The target is NADH-cytochrome b5 reductase 1: MVKEIGMIAGGTGITPMLQIVRAIVRNPNDKTKVTLLFGNMTEGDILLREELDQLAEKHPQQFKVYHVLNYPPKEWTQGTGYINKDILEQWLPKPSCDTQILICGPPLMLKAITAATVELGYEKPRSVSKLTDQVFKF

The starting nanobody, numbered sequentially like the target, is: QVQLQESGGGLVQAGGSLRLSCAASGSTSSIIEWGWYRQAPGKEREFVAAILDDGKTYYADSVKGRFTISRDNAKNTVYLQMNSLKPEDTAVYYCAVVLLLNYPRRYWGQGTQVTVSS

A model of the two together, with the target as the first chain:
């Protein structure tokens, strides 16, 4: 059982991520920590934002969400641009046998994030992921 | 490895129209996004419009309904049709592209001046 999960989601790729987060935080015996990086084009594109933000507020020691927008509104205080190597290094749990990375989103995001995780020292993922892989692509 | 050449700027009366063009050459097969940004004197560069490789478009709220971004794939050229221009649209307009090599990287054109007189 891993101790930390880093999640990178884009657009509709949030759906499997939210299901996993719910299963973790609703089980008081599950101590897994989860950090979610959620990439979208505009603020209006953020699916399930209210539920994600409420889960993070309710479980601040266990679940964090960081929103990254390509075209943010004025006064935006979270991430800007594409999720890149610098954001991954800042937010993801460090590579270790106790860490898993989950990626779900558009093909271009999968390509960029996969390349960045290899550069950061995570295990190189298979072209078709298995559940035991350190970096799992949906 | 990509070169961008902008054209179409100039002076126009309020209510008028301009069409900006940006031609890309070089390593264009890796482009995942074409965009237009603008910078008025003393202000930060701001997003105007973008078109992705799947054809989806995005616009800043201040230009929705007045500006249209389009692309001619055969010419590797992106256009910005600017209608119903206002003095507050006065700025240097920059073409930008995002190339995806190992990670997304934005490249900028030299900019073209658009001046809207009242």
């Amino acid at each position: 059982m891993v101790k930390e999960i880093g999640m990178i989601a884009g657009g509709t790729g949030i759906t499997p991520m939210l299901q996993i987060v719910r299963a973790i935080v609703r089980n008081p015996n599950d101590k897994t920590k989860v950090t979610l990086l959620f990439g979208n084009m505009t603020e209006g594109d953020i699916l399930l934002r209210e539920e994600l933000d409420q889960l993070a507020e309710k479980h601040p020691q266990q679940f964090k969400v960081y929103h990254v927008l390509n075209y943010p509104p004025k006064e935006w205080t979270q991430g800007t641009g594409y999720i890149n190597k610098d954001i991954l290094e800042q937010w993801l749990p460090k590579p270790s046998c106790d860490t898993q990375i989950l990626i779900c989103g558009p093909p271009l995001m999968l390509k960029a994030i996969t390349a960045a995780t290899v550069e950061l020292g995570y295990e190189k993922p298979r072209s078709v992921s298995k559940l035991t892989d350190q970096v799992f692509k949906f | 490895q990509v070169q961008l050449q902008e054209s179409g700027g100039g002076l126009v009366q309020a209510g008028g129209s301009l069409r900006l063009s940006c031609a890309a050459s070089g390593s264009t097969s890796s482009i995942i996004e074409w965009g237009w940004y603008r910078q008025a004197p003393g202000k930060e560069r701001e997003f105007v419009a973008a078109i992705l490789d799947d054809g989806k478009t995005y616009y800043a709220d201040s230009v929705k309904g007045r500006f249209t971004i389009s692309r001619d794939n055969a010419k590797n050229t992106v256009y910005l049709q600017m209608n119903s221009l206002k003095p507050e649209d006065t700025a240097v307009y920059y073409c930008a592209v995002v190339l995806l090599l190992n990670y997304p990287r934005r490249y900028w054109g030299q900019g073209t001046q658009v001046t809207v007189s009242s």

All structures and binding changes here are computed predictions, with no laboratory measurement behind them.

## Mutant 1: CDR3 positions 104 and 105

Changing the nanobody's proline 104 to glycine and arginine 105 to tyrosine strengthens the modelled interaction. Gly104 gives up proline's packing against the target's Tyr82, but its backbone hydrogen-bonds to Asn84. Tyr105 lies against the target's Asn84 and Asp86, where arginine had no lasting contact. The pose also shifts, bringing the binder's Tyr103 onto the target's Tyr82, Met109 and Ala112, a largely nonpolar surface suited to a ring. Either mutation could be responsible, and both enter the template, the best design so far.

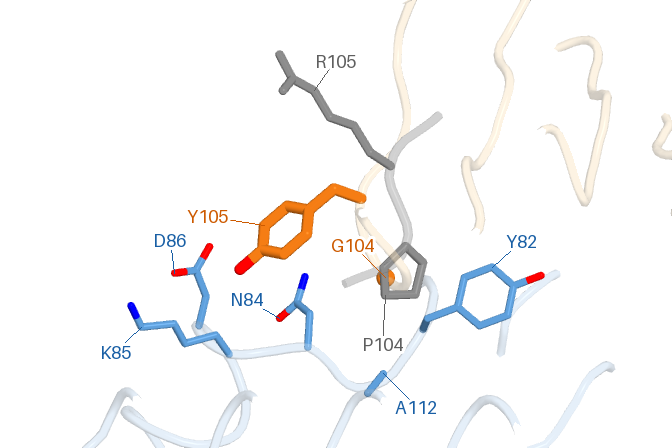
Proline 104 to glycine and arginine 105 to tyrosine near the target's Tyr82, Asn84 and Asp86, with old side chains gray, new ones orange and target residues blue. Dashes in these pictures mark polar contacts in a single prediction; a bond that most other predictions lack is treated as absent in the text.

## Mutant 2: CDR2 position 52

With leucine 52 changed to tyrosine, the mutant ranks far lower. Leucine rests against the target's Met41, a natural pairing of nonpolar side chains, whereas the mutant cannot be placed reliably on the target. The larger, stiffer ring may not fit. Leu52 stays.

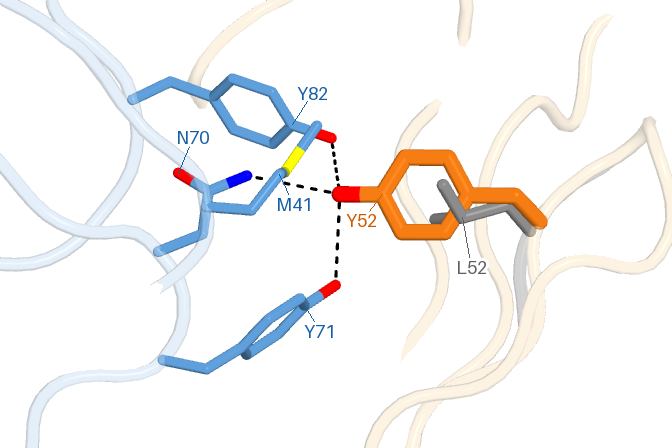
Leucine 52 to tyrosine, with the target's Met41, Asn70, Tyr71 and Tyr82.

## Mutant 3: positions 50 and 104

Alanine 50 to serine in CDR2, together with glycine 104 to leucine, weakens the modelled interaction. Ser50 keeps alanine's packing on the target's Tyr71 and adds a hydrogen bond to it. Leu104 trades glycine's backbone bond for packing on the target's Tyr82 and Ala112, while the binder's Tyr103 leaves Tyr82 and Met109 for Ala116. Leucine may be crowding out its neighbor, though serine's share is unknown. Neither mutation is kept.

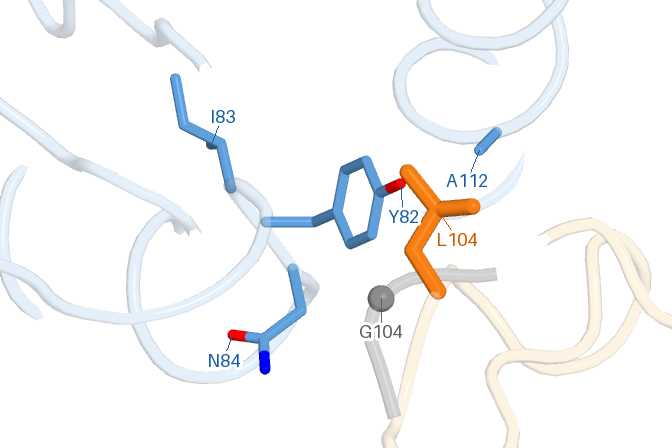
Glycine 104 to leucine beside the target's Tyr82, Asn84 and Ala112.

## Mutant 4: CDR3 position 101

Mutating leucine 101 to serine gives a design that ranks higher. Neither side chain touches the target consistently, but the binder's Tyr105 gains a hydrogen bond to the backbone of the target's Asp86. The effect is probably indirect, perhaps through the way the loop settles. Ser101 joins the template.

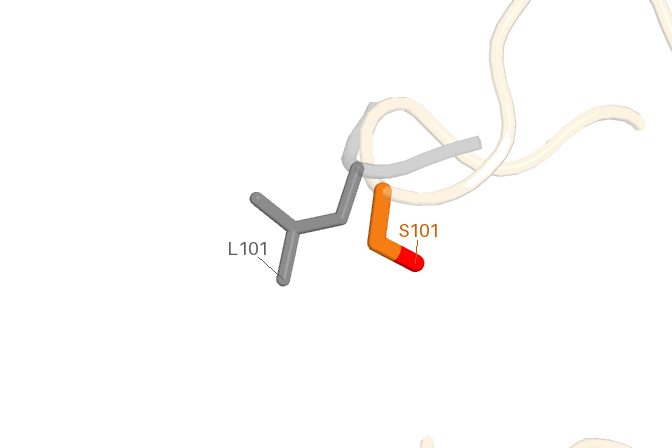
Leucine 101 to serine, with no target residue close enough to be drawn.

## Mutant 5: CDR3 positions 104 and 105

The combination of glycine 104 to tyrosine and tyrosine 105 to arginine ranks lower. Tyr104 loses the bond to the target's Asn84, but packs against Tyr82, Met109 and Ala112 and hydrogen-bonds to the backbone of Leu108 and Met109. The binder's Tyr103 moves off Tyr82 and Ala112 to the target's Glu119, and the binder's Glu33 stops packing on Tyr82. Arg105 keeps none of tyrosine's contacts with the target's Asn84 and Asp86. The new ring's gains apparently fail to cover these losses, and the template is unchanged.

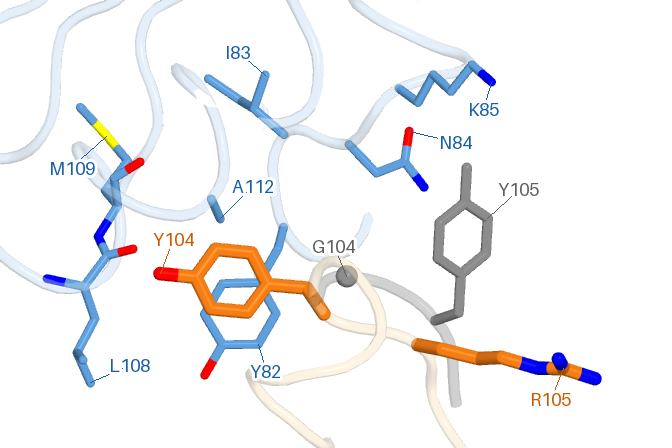
Glycine 104 to tyrosine and tyrosine 105 to arginine, with the target's Tyr82, Asn84, Leu108, Met109 and Ala112.

## Mutant 6: CDR1 position 33

When glutamate 33 goes to tyrosine, the modelled interaction becomes much weaker. Glu33 packs against and hydrogen-bonds to the target's Tyr71 and Tyr82, and a carboxylate is a good acceptor for tyrosine hydroxyls. The mutant has no dependable pose, plausibly because a bulky ring cannot reproduce that bridge. Glu33 is retained.

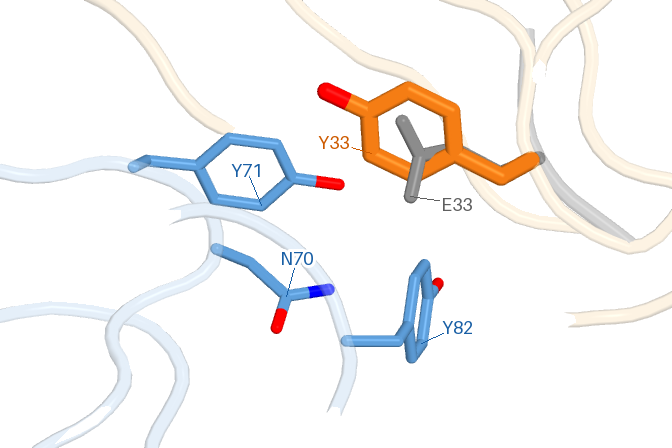
Glutamate 33 to tyrosine, laid onto the earlier design's pose beside the target's Tyr71 and Tyr82.

## Mutant 7: CDR3 position 105

Tyrosine 105 to glutamine lowers the ranking. Tyrosine packs on the target's Asn84 and Asp86 and hydrogen-bonds to the latter, but glutamine finds no stable partner. The backbone bond from the binder's Gly104 to Asn84 disappears too. Polarity alone seems insufficient here, and a flat ring may hold its place better than a flexible chain. The template keeps Tyr105.

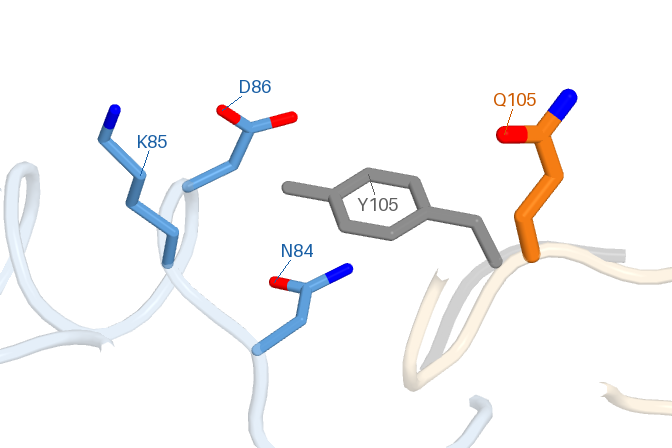
Tyrosine 105 to glutamine next to the target's Asn84, Lys85 and Asp86.

## Mutant 8: positions 34 and 102

Tryptophan 34 to methionine in CDR1 and asparagine 102 to aspartate in CDR3 together make the modelled interaction stronger. Neither position holds a contact with the target before or after. Elsewhere, the binder's Glu46 now packs on the target's Lys74, Tyr103 reaches the target's Leu108, and Arg106 hydrogen-bonds to the backbone of the target's Asn70. The loops may be subtly repositioned, but the contacts do not reveal which mutation matters. Both are carried forward.

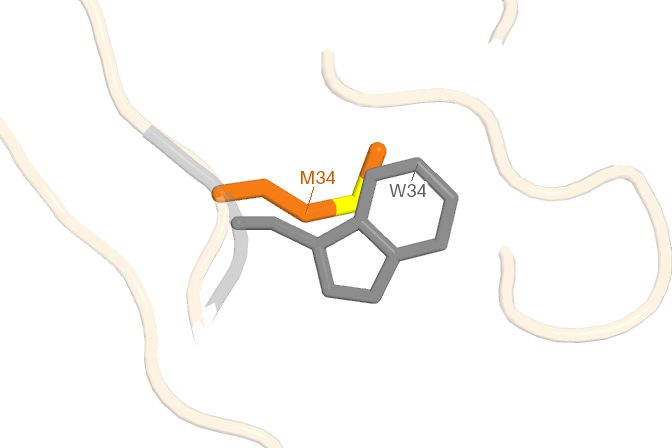
Tryptophan 34 to methionine, with no target residue near enough to be drawn.

## Mutant 9: positions 52 and 104

Pairing leucine 52 to lysine with glycine 104 to asparagine sends the ranking far lower. In this template Leu52 only grazes the target's Met41 and Tyr71, and lysine merely brushes those and Tyr82. Asn104 packs against the target's Asn84 in place of glycine's backbone bond. The binder's Tyr105 comes off Asn84 and Asp86, and its Glu46 stops packing on the target's Lys74. An unpartnered charge at 52 or a disturbed CDR3 could explain the drop. Both mutations are discarded.

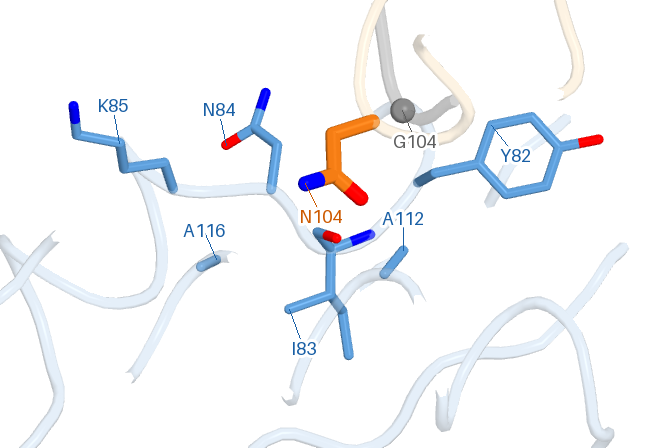
Glycine 104 to asparagine near the target's Tyr82, Asn84 and Ala112.

## Mutant 10: CDR3 positions 103 and 106

The modelled interaction is far weaker after tyrosine 103 to histidine and arginine 106 to methionine. In the template, Tyr103 covers the target's Tyr82, Leu108, Met109 and Ala112, and Arg106 bonds to the backbone of Asn70. No trustworthy pose emerges for the mutant. Histidine is smaller and more polar than tyrosine, and methionine's side chain cannot donate a hydrogen bond, so either could be costly. The template stands.

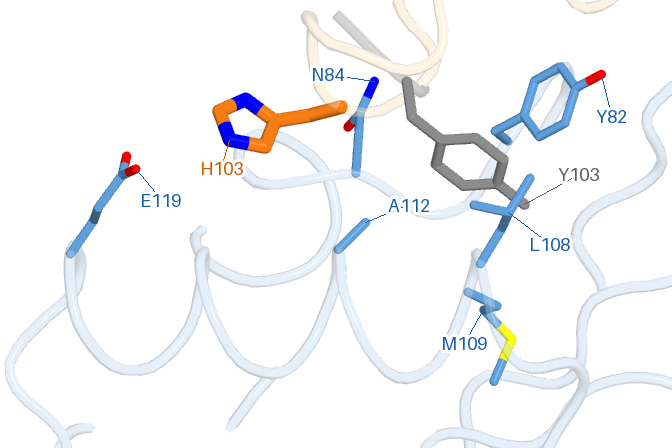
Tyrosine 103 to histidine, laid onto the earlier design's pose with the target's Tyr82, Leu108, Met109 and Ala112.

## Mutant 11: CDR3 position 104

Glycine 104 to proline, which restores the starting residue, ranks higher. Proline cannot donate a backbone hydrogen bond, and instead packs on the target's Tyr82 and Asn84. The gain comes even though the binder's Glu46 loses its packing on the target's Lys74, Tyr105 its packing on Asp86, and Arg106 its bond to Asn70. Proline's compact ring may stiffen the loop without displacing Tyr103. This hints that mutant 1 owed its gain to Tyr105, although the background now differs. Pro104 enters the template.

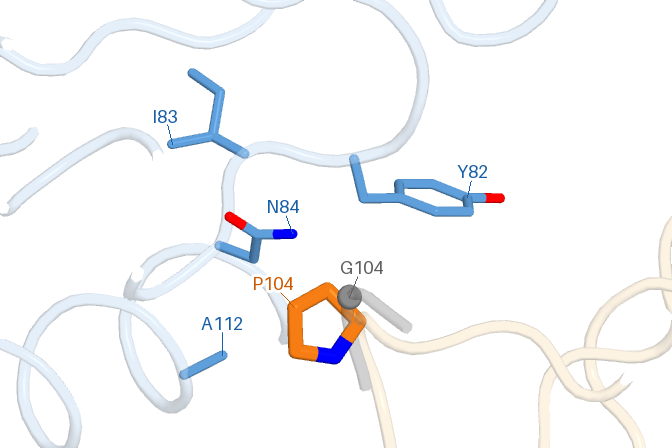
Glycine 104 to proline beside the target's Tyr82, Ile83, Asn84 and Ala112.

## Mutant 12: positions 50 and 103

A mutant carrying alanine 50 to lysine and tyrosine 103 to phenylalanine ranks far lower. Ala50 sits against the target's Tyr71 and Tyr103 against Tyr82, Leu108, Met109 and Ala112, but the mutant's placement is uncertain. Phenylalanine removes only a hydroxyl, while lysine puts length and charge where a methyl group was. Lysine is thus the likelier cause, though it is not tested alone. Neither is adopted.

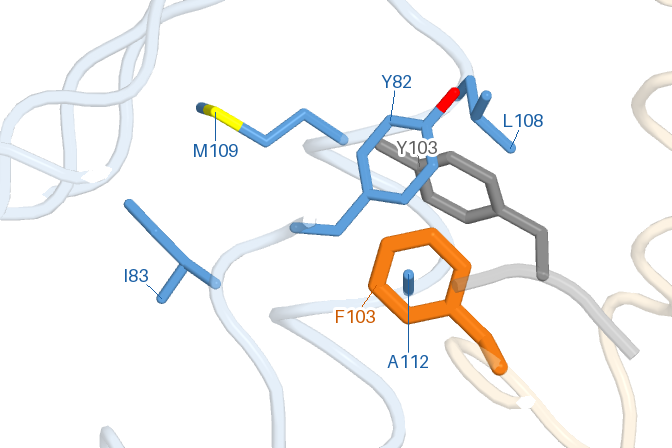
Tyrosine 103 to phenylalanine, with the target's Tyr82, Leu108, Met109 and Ala112.

## Mutant 13: CDR2 position 58

Changing tyrosine 58 to arginine greatly weakens the modelled interaction. The tyrosine ring lies across the target's Met41, Thr42 and Tyr71, and with arginine no convincing binding arrangement is found. A flexible, charged chain is probably a poor substitute for that broad aromatic face. Tyr58 remains.

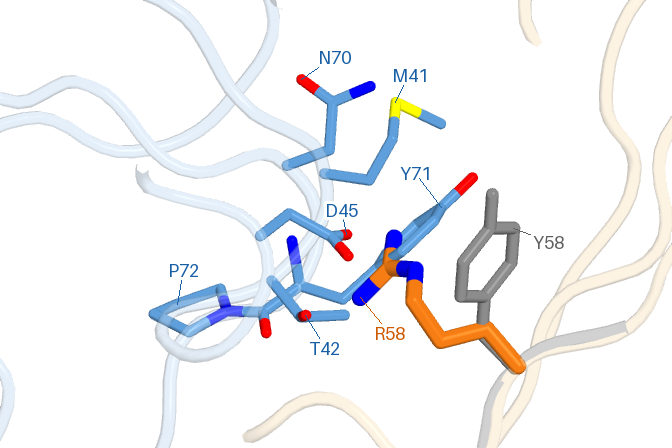
Tyrosine 58 to arginine, laid onto the earlier design's pose near the target's Met41, Thr42 and Tyr71.

## Mutant 14: CDR3 positions 99 and 104

Leucine 99 to alanine plus proline 104 to tyrosine ranks much lower. Position 99 has no persistent target contact either way. Tyr104 leaves the target's Asn84, packs on Tyr82 and Ala112, and bonds to the backbone of Met109. The binder's Tyr103 slides from Tyr82 and Leu108 to the target's Ala115 and Glu119. Relief of a like-charge approach between the binder's Lys43 and the target's Lys74 does not compensate. As in mutants 3 and 5, bulk at 104 seems to displace Tyr103, though Ala99 may contribute. The template is unaltered.

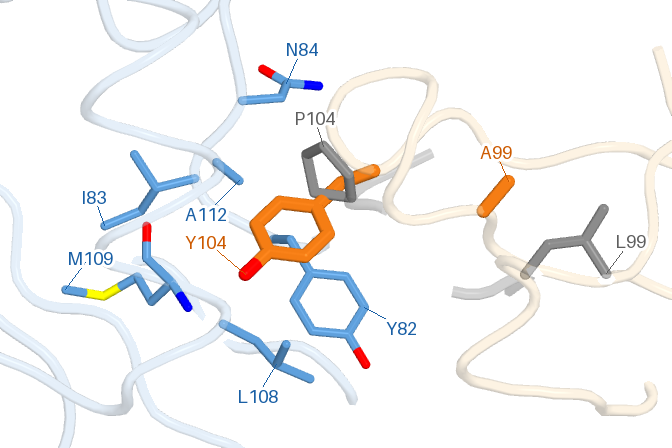
Proline 104 to tyrosine and leucine 99 to alanine, with the target's Tyr82, Asn84, Met109 and Ala112.

## Mutant 15: positions 58 and 105

With tyrosine 58 to tryptophan and tyrosine 105 to phenylalanine, the modelled interaction gets weaker. Trp58 covers the same target residues as tyrosine, Met41, Thr42 and Tyr71, while Phe105 loses the packing on Asn84. This suggests that the hydroxyl helps seat Tyr105 on a polar surface, although a cost from tryptophan cannot be excluded. Both tyrosines stay.

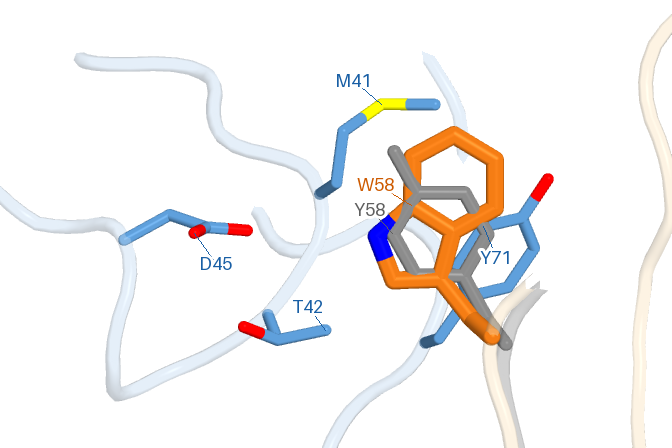
Tyrosine 58 to tryptophan beside the target's Met41, Thr42 and Tyr71.

## What the target wants

Mutant 11 is the best design, ranking far higher than the start with a confidently predicted interface. It differs from the start by tryptophan 34 to methionine, leucine 101 to serine, asparagine 102 to aspartate and arginine 105 to tyrosine.

Its sequence is: QVQLQESGGGLVQAGGSLRLSCAASGSTSSIIEMGWYRQAPGKEREFVAAILDDGKTYYADSVKGRFTISRDNAKNTVYLQMNSLKPEDTAVYYCAVVLLSDYPYRYWGQGTQVTVSS

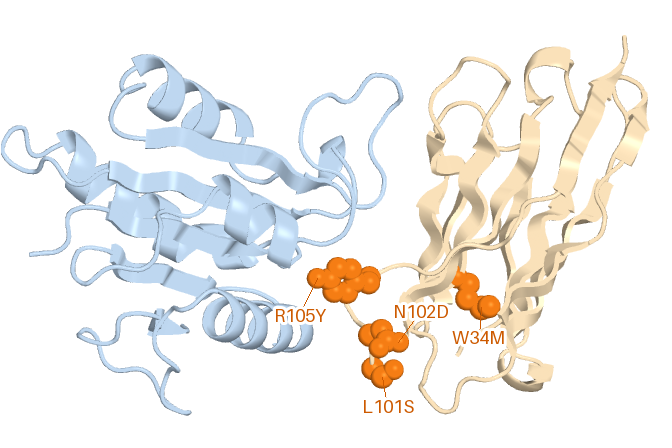
The whole final complex, with the target pale blue, the binder pale orange and side chains that differ from the start as orange spheres.

The predictions favor a binder built around the target's Tyr71 and Tyr82, bridged by a glutamate at binder position 33. On the Tyr71 side, they favor a small residue at 50, a leucine at 52 against Met41, and a tyrosine at 58 spanning Met41, Thr42 and Tyr71. On the Tyr82 side, they favor tyrosine at 103 against the helical Leu108, Met109 and Ala112, a compact proline at 104, and tyrosine at 105 against Asn84. The binder's Phe47, Val98 and Leu100 add nonpolar packing, and its Glu46 forms a salt bridge with the target's Lys74, but these positions are never varied.

The predictions argue against tyrosine at 33 or 52, arginine at 58 and glutamine at 105. Less certainly, because the evidence comes from paired mutations, they also disfavor lysine at 50 or 52 and bulk at 104 that pushes Tyr103 aside. Loop positions away from the target, such as 101, can still improve the modelled interaction, whereas new contacts that displace existing ones often do not.